Mutating a minibinder against TolA

The target was TolA from Rhizobiaceae, a protein that helps maintain the bacterial cell envelope. The sequence used may represent a single domain.

Target sequence: MWPLRGIVLVAASFAMAVTASAETKADRIVKILSATIPSCWAMPAPPEGQKADPFSVSFKLTPDGSVKSRPTAGKEPASDYERMTIESGVRAILRCAPYSALVTSGLPYEDWKDITIHFDPSQTDF

Starting binder: SEEELKKLEKEFRKIIREILKELGFDPVNVMYFVFILKEGGKTIYSFVAIVRDKNGNIYTFEEKYEEEDD

Structure prediction before any mutation:
């Protein structure tokens, strides 16, 4: 069960097309990021028997969509593979810059100037 | 919190796996992200799964969680 604090979904049984999908500023930012960041992420192949835990990288953008300074990882790596994986996330953020879609979106700079991305290197195979 | 995020991640992956199985998706790859943004006095956590099938189709699944800043 999701801990949905501050979010209330109300199923209205009338005029569903009217109210159900109000898009927030955050929703628009996430659409832009999820359309771009994944294509820039080159995840390193794991050595046999090794896995990397999910990790966070924080970064700041300038108003023109450039990365202001080197993105900062939220943890120190415990292995060479973890270091390479975290660096691949940092590189993805740098490779996707400038974030022109954010600049042209009309969204307030204050809403997208500070971003944290949590990467999950454990892909699900099917 | 970090522990709460880890728990929510695990639950999100479980839900996505169940959805893919029940609806008969044929994925070759699933990527998971959490986008974390500040908005006013809140922190927004957007959980995203990006699913690619063998035909090249891309599907995106999202769930959002908000937490008040102190």

The site centred on a target helix (A26 to P38) and strand (I115 to D120), flanked by both ends of the chain. The 70-residue binder, a helix and three strands, paired its first strand with that target strand. All structures and binding outcomes here were computed, and none was measured. Each round mutated the current lead, initially the starting binder.

Round 1. The binder received E9->R, I15->V, E39->Y and E63->R. Helix residue E9 had hydrogen-bonded to target H118 near the like-charged D120, E39 had grazed target K25, and E63 had touched target W2. The set was expected to hurt. R9 formed a salt bridge with D120 and Y39 met K25, but the H118 bond and position 63's W2 contact vanished, perhaps outweighing those gains.

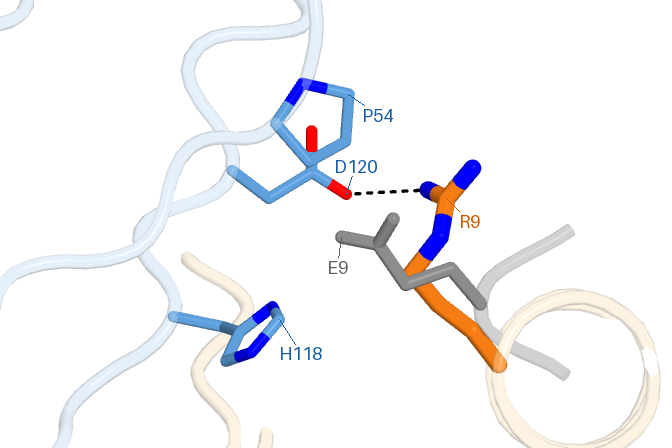
E9->R beside target P54, H118 and D120, with the old side chain gray, the new one orange and target residues blue. Only one of the repeated predictions is pictured each time, with dashes for its possible hydrogen bonds; the discussion ignores those that don't recur across predictions.

Round 2. F12->D and K38->V replaced a helix residue that brushed target W2 and a first-strand residue that brushed target D111. Together they were expected to hurt badly. Neither replacement held a target contact. Such faint losses explain little, though aspartate may have disrupted the binder's own core.

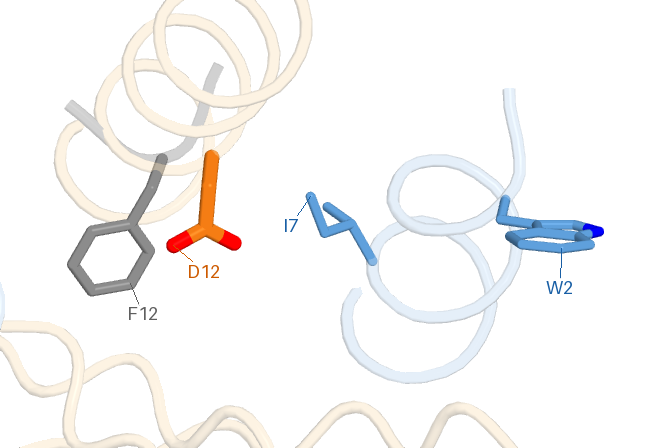
F12->D with target W2 and I7.

Round 3. M31->K and L37->S altered the first strand, where M31 had rested on target P38 and W41, and L37 on target A26, I29 and I115. The expected harm was large. The binder shifted, K31 hydrogen-bonded to the backbone of P38 and W41, and S37 only grazed A26. Serine was probably too small and polar for that hydrophobic patch.

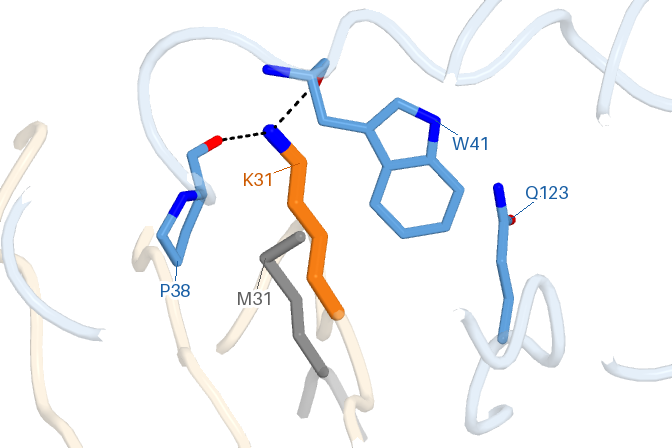
M31->K with target P38, W41 and Q123.

Round 4. Next came E4->M, Y32->R, F33->R and I44->L. Binder Y32 had skimmed the target around D120, F33 had nestled against target P38, W41 and F119, and I44 had touched target A26. This was expected to hurt severely, and no reliable binding arrangement emerged. A charge in F33's nonpolar pocket was a plausible cause.

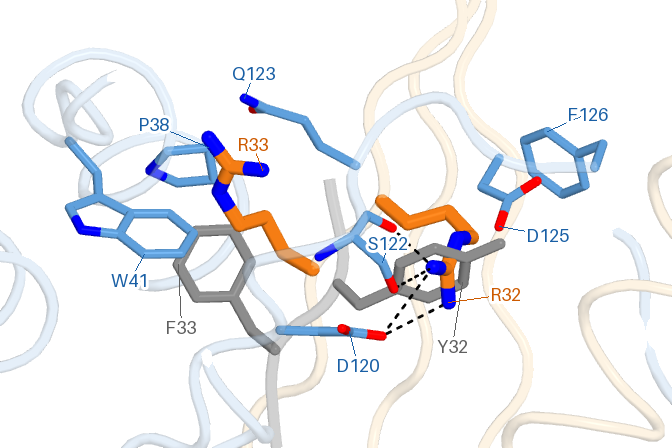
F33->R and Y32->R near target P38, W41 and D120.

Round 5. E9->S shortened the residue bonded to target H118, while Y65->W enlarged one that grazed target I7. The pair was expected to make little difference, and the current lead stayed. S9 hardly reached H118 and W65 had no stable partner. Losing a hydrogen bond may have been offset by removing repulsion from target D120.

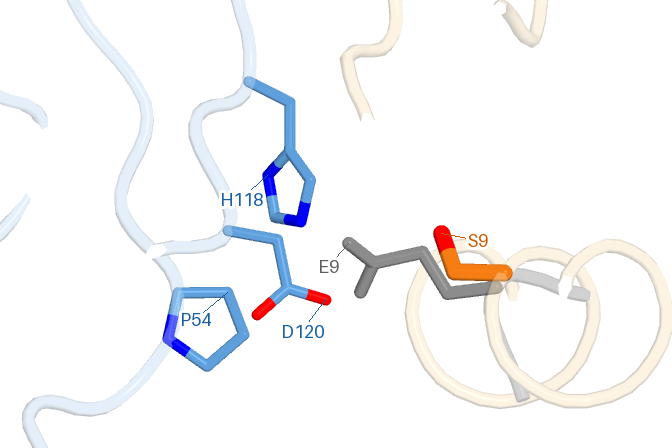
E9->S with target P54, H118 and D120.

Round 6. E9->K and M31->Q were combined with E63->R and K64->R on the third strand. The old residues had contacted target H118, P38 and W41, W2, and T24 and D27, respectively. The combination was expected to help and became the current lead. K9 kept the H118 bond, R63 stayed on W2 and R64 kept a salt bridge to D27, while Q31 only brushed W41. Removing the negative charge near target D120 while preserving the bond may have contributed, but no mutation was isolated.

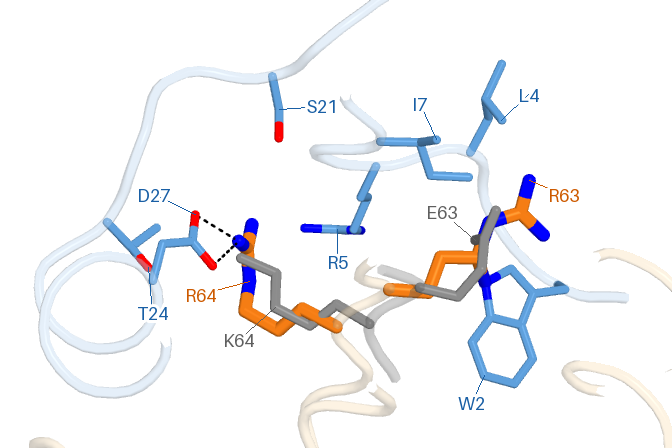
K64->R and E63->R near target W2, T24 and D27.

Round 7. The mutations were I19->F, F33->M, V34->A and G40->K. Only two sat at the interface: F33 in its pocket and V34, backbone-paired with target H118. They were collectively expected to hurt. M33 and A34 retained those contacts, but the binder moved and its residues 28 to 30 lost their bonds to the target's tail, T124 to F126. The slimmer side chains may have seated the strand less firmly.

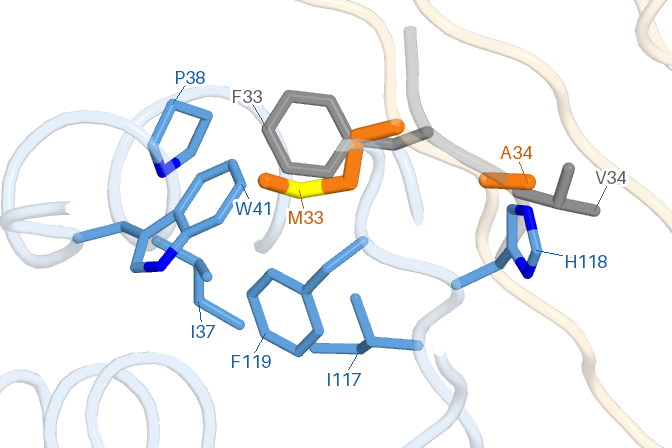
F33->M and V34->A with target P38, W41, H118 and F119.

Round 8. F25->R changed a loop residue with no lasting target contact, and F35->V a first-strand residue lying on target V30, L33, S34 and I117. The pair was expected to hurt. V35 reached only V30 and I117, the binder shifted, and backbone bonds to the target's tail broke. Valine probably underfilled the space between the target's helix and strand.

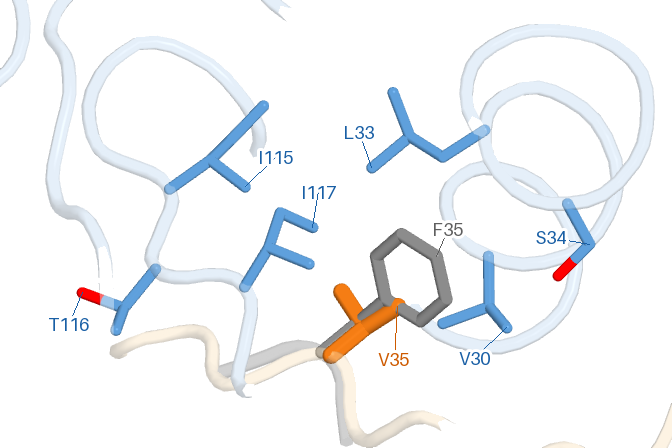
F35->V with target V30, L33, S34 and I117.

Round 9. K9->Q altered the partner of target H118, and E39->D shortened a residue that, in the current lead, formed a salt bridge with target K25. Binding was expected to suffer. The binder shifted and both interactions disappeared. Aspartate kept the charge but apparently lacked the reach.

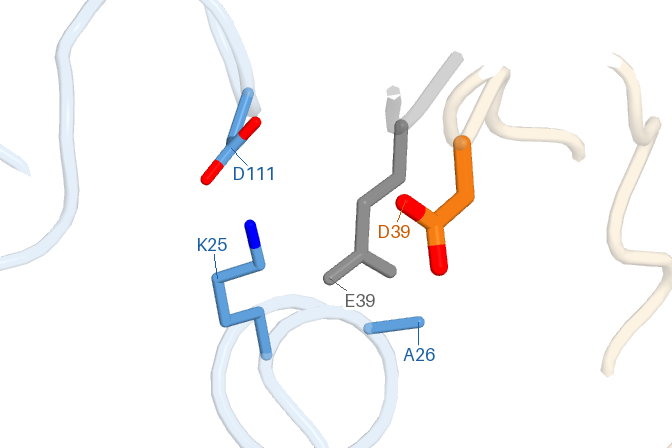
E39->D with target K25, A26 and D111.

Round 10. V30->I enlarged a first-strand residue touching target F126, and E62->I replaced a third-strand acid near target D27. These were expected to help, and both entered the current lead. I30 kept its predecessor's contacts. I62 packed against target V30 and K31 and made a backbone bond to target V8. Relief of repulsion from D27 was a likely contributor, although neither mutation was tested alone.

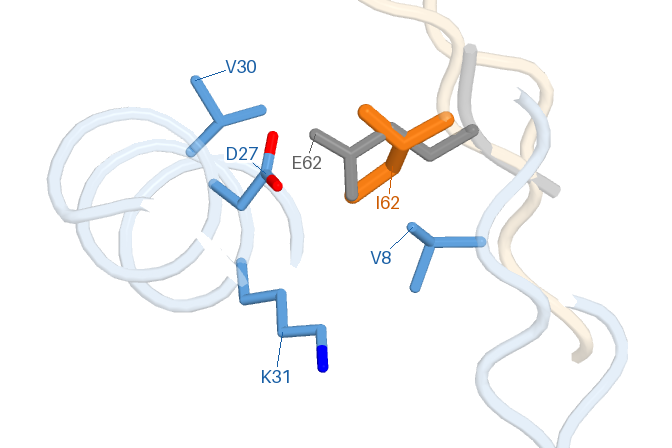
E62->I with target V8, D27, V30 and K31.

Round 11. The binder took L5->P, P27->D, F35->L and Y65->F. L5 had grazed target H118, P27 had touched target F126, F35 had lain between the target's helix and strand, and Y65 had met target W2. The set was expected to hurt greatly. Despite added contacts with F126, L35 lost target S34 and I117, F65 left W2, and binder K9 lost its H118 bond. Proline may have distorted the binder's helix, compounding the poorer packing.

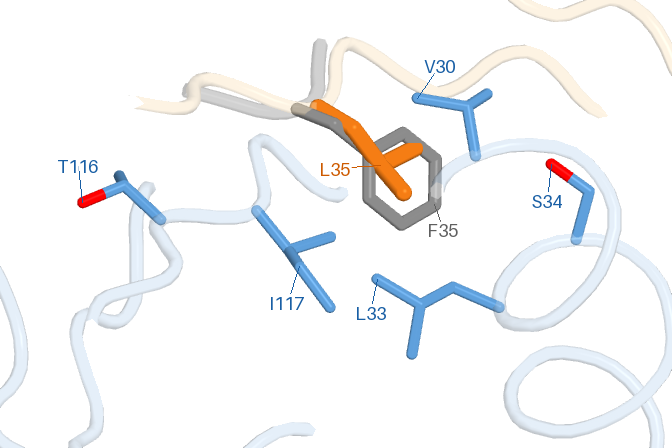
F35->L with target V30, L33, S34 and I117.

Round 12. Y32->R and K38->P replaced first-strand residues with only light contacts, around target D120 and D111 respectively. Heavy damage to binding was expected. R32 bonded to target D120 and S122, but binder residues 28 to 30 lost their earlier bonds to the target's tail. Proline, which lacks a backbone NH, may also have disturbed the binder's sheet.

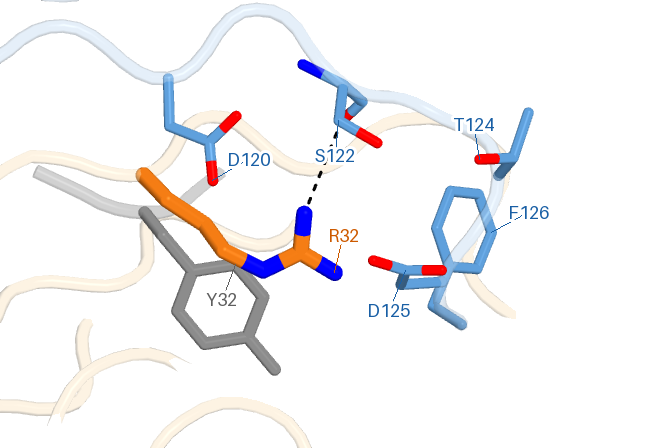
Y32->R with target D120, S122 and T124.

Round 13. E4->L changed a helix residue without a steady partner, and I62->R the residue against target V8, V30 and K31. They were expected to neither help nor hurt, so the current lead remained. R62 still touched K31, despite their like charges, but lost V30 and the V8 bond. This suggested that avoiding an acid here mattered more than isoleucine's particular contacts.

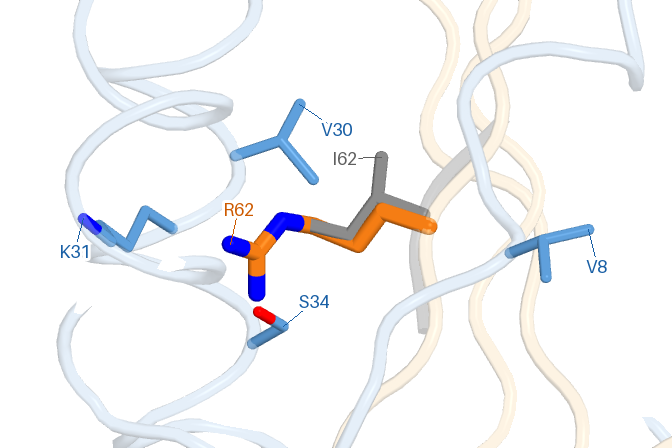
I62->R with target V8, V30 and K31.

Round 14. This round combined K9->I, I30->L, Y32->N and F61->S. K9 had bonded to target H118, I30 had touched target F126, Y32 had skimmed target D120, and F61 had rested on target L9. The result was expected to hurt substantially. The binder shifted, I9 packed on H118 without a hydrogen bond, N32 paired with D120's backbone, and S61 moved to target F14. Removing two aromatic side chains may have weakened the binder's sheet or its seating.

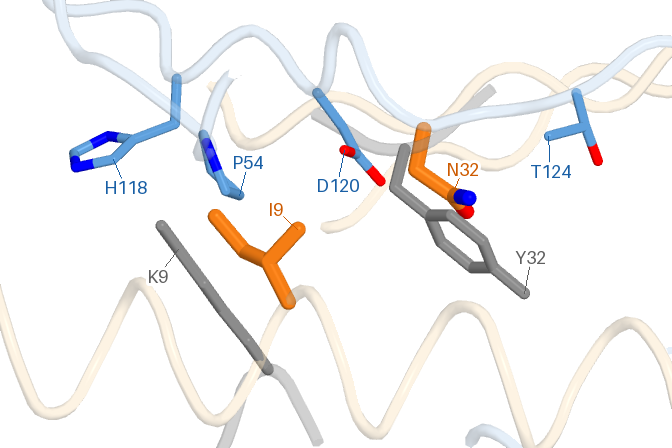
K9->I and Y32->N with target P54, H118, D120 and T124.

Round 15. L8->W, F33->D, E39->L and R64->Y replaced residues contacting target W2, the W41 pocket, K25 and D27, respectively. They were expected to hurt severely, and the binder found no dependable placement. Burying aspartate in the pocket while removing both salt bridges was a likely explanation.

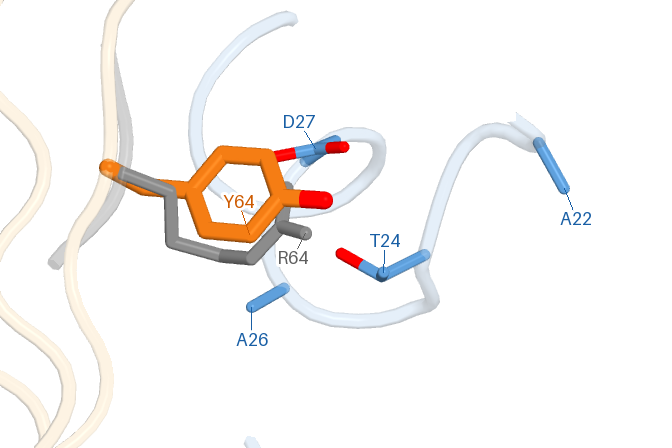
R64->Y, laid onto the current lead's pose, with target T24, A26 and D27.

Round 16. L37->Y and R64->Y came with R52->K and N57->D, which had little or no target contact. L37 had covered target A26, I29 and I115, and R64 had paired with target D27. This set was expected to hurt. The binder shifted, Y37 lost A26 and I115, and Y64 moved to target R28 and V30. The salt bridges to target D27 and K25 both disappeared. Tyrosine was probably too bulky at position 37.

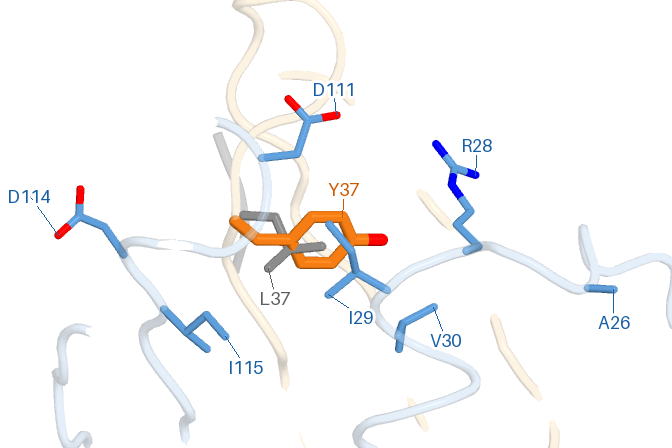
L37->Y with target A26, I29, V30 and I115.

The best design came from round 10 and carried E9->K, V30->I, M31->Q, E62->I, E63->R and K64->R. It was expected to bind better than the starting binder, with a confidently modelled interface.

Final binder: SEEELKKLKKEFRKIIREILKELGFDPVNIQYFVFILKEGGKTIYSFVAIVRDKNGNIYTFIRRYEEEDD

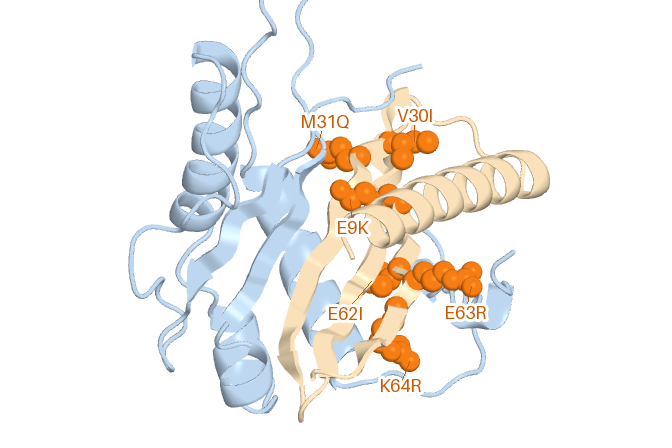
The final complex, with the target pale blue, the binder pale orange and the mutated side chains as orange spheres.

The predictions favored a binder whose first strand paired with target T116 and H118 through V34 and I36, and with the target's tail through V28 and I30. Its hydrophobic face needed well-fitted side chains: phenylalanine at 33 against target P38, W41 and F119, phenylalanine at 35 between the target's helix and strand, and leucine at 37 against target A26, I29 and I115. Around the rim, they favored binder K9 at target H118, a long acid at 39 for target K25, a base at 64 for target D27, and no acid at 62.

Variants with a charge at binder position 33, a smaller residue at 35, serine or tyrosine at 37, or new prolines in the helix or first strand all fared worse in the predictions, as did those replacing F12 or Y32. Since every round combined mutations, these preferences remained inferences.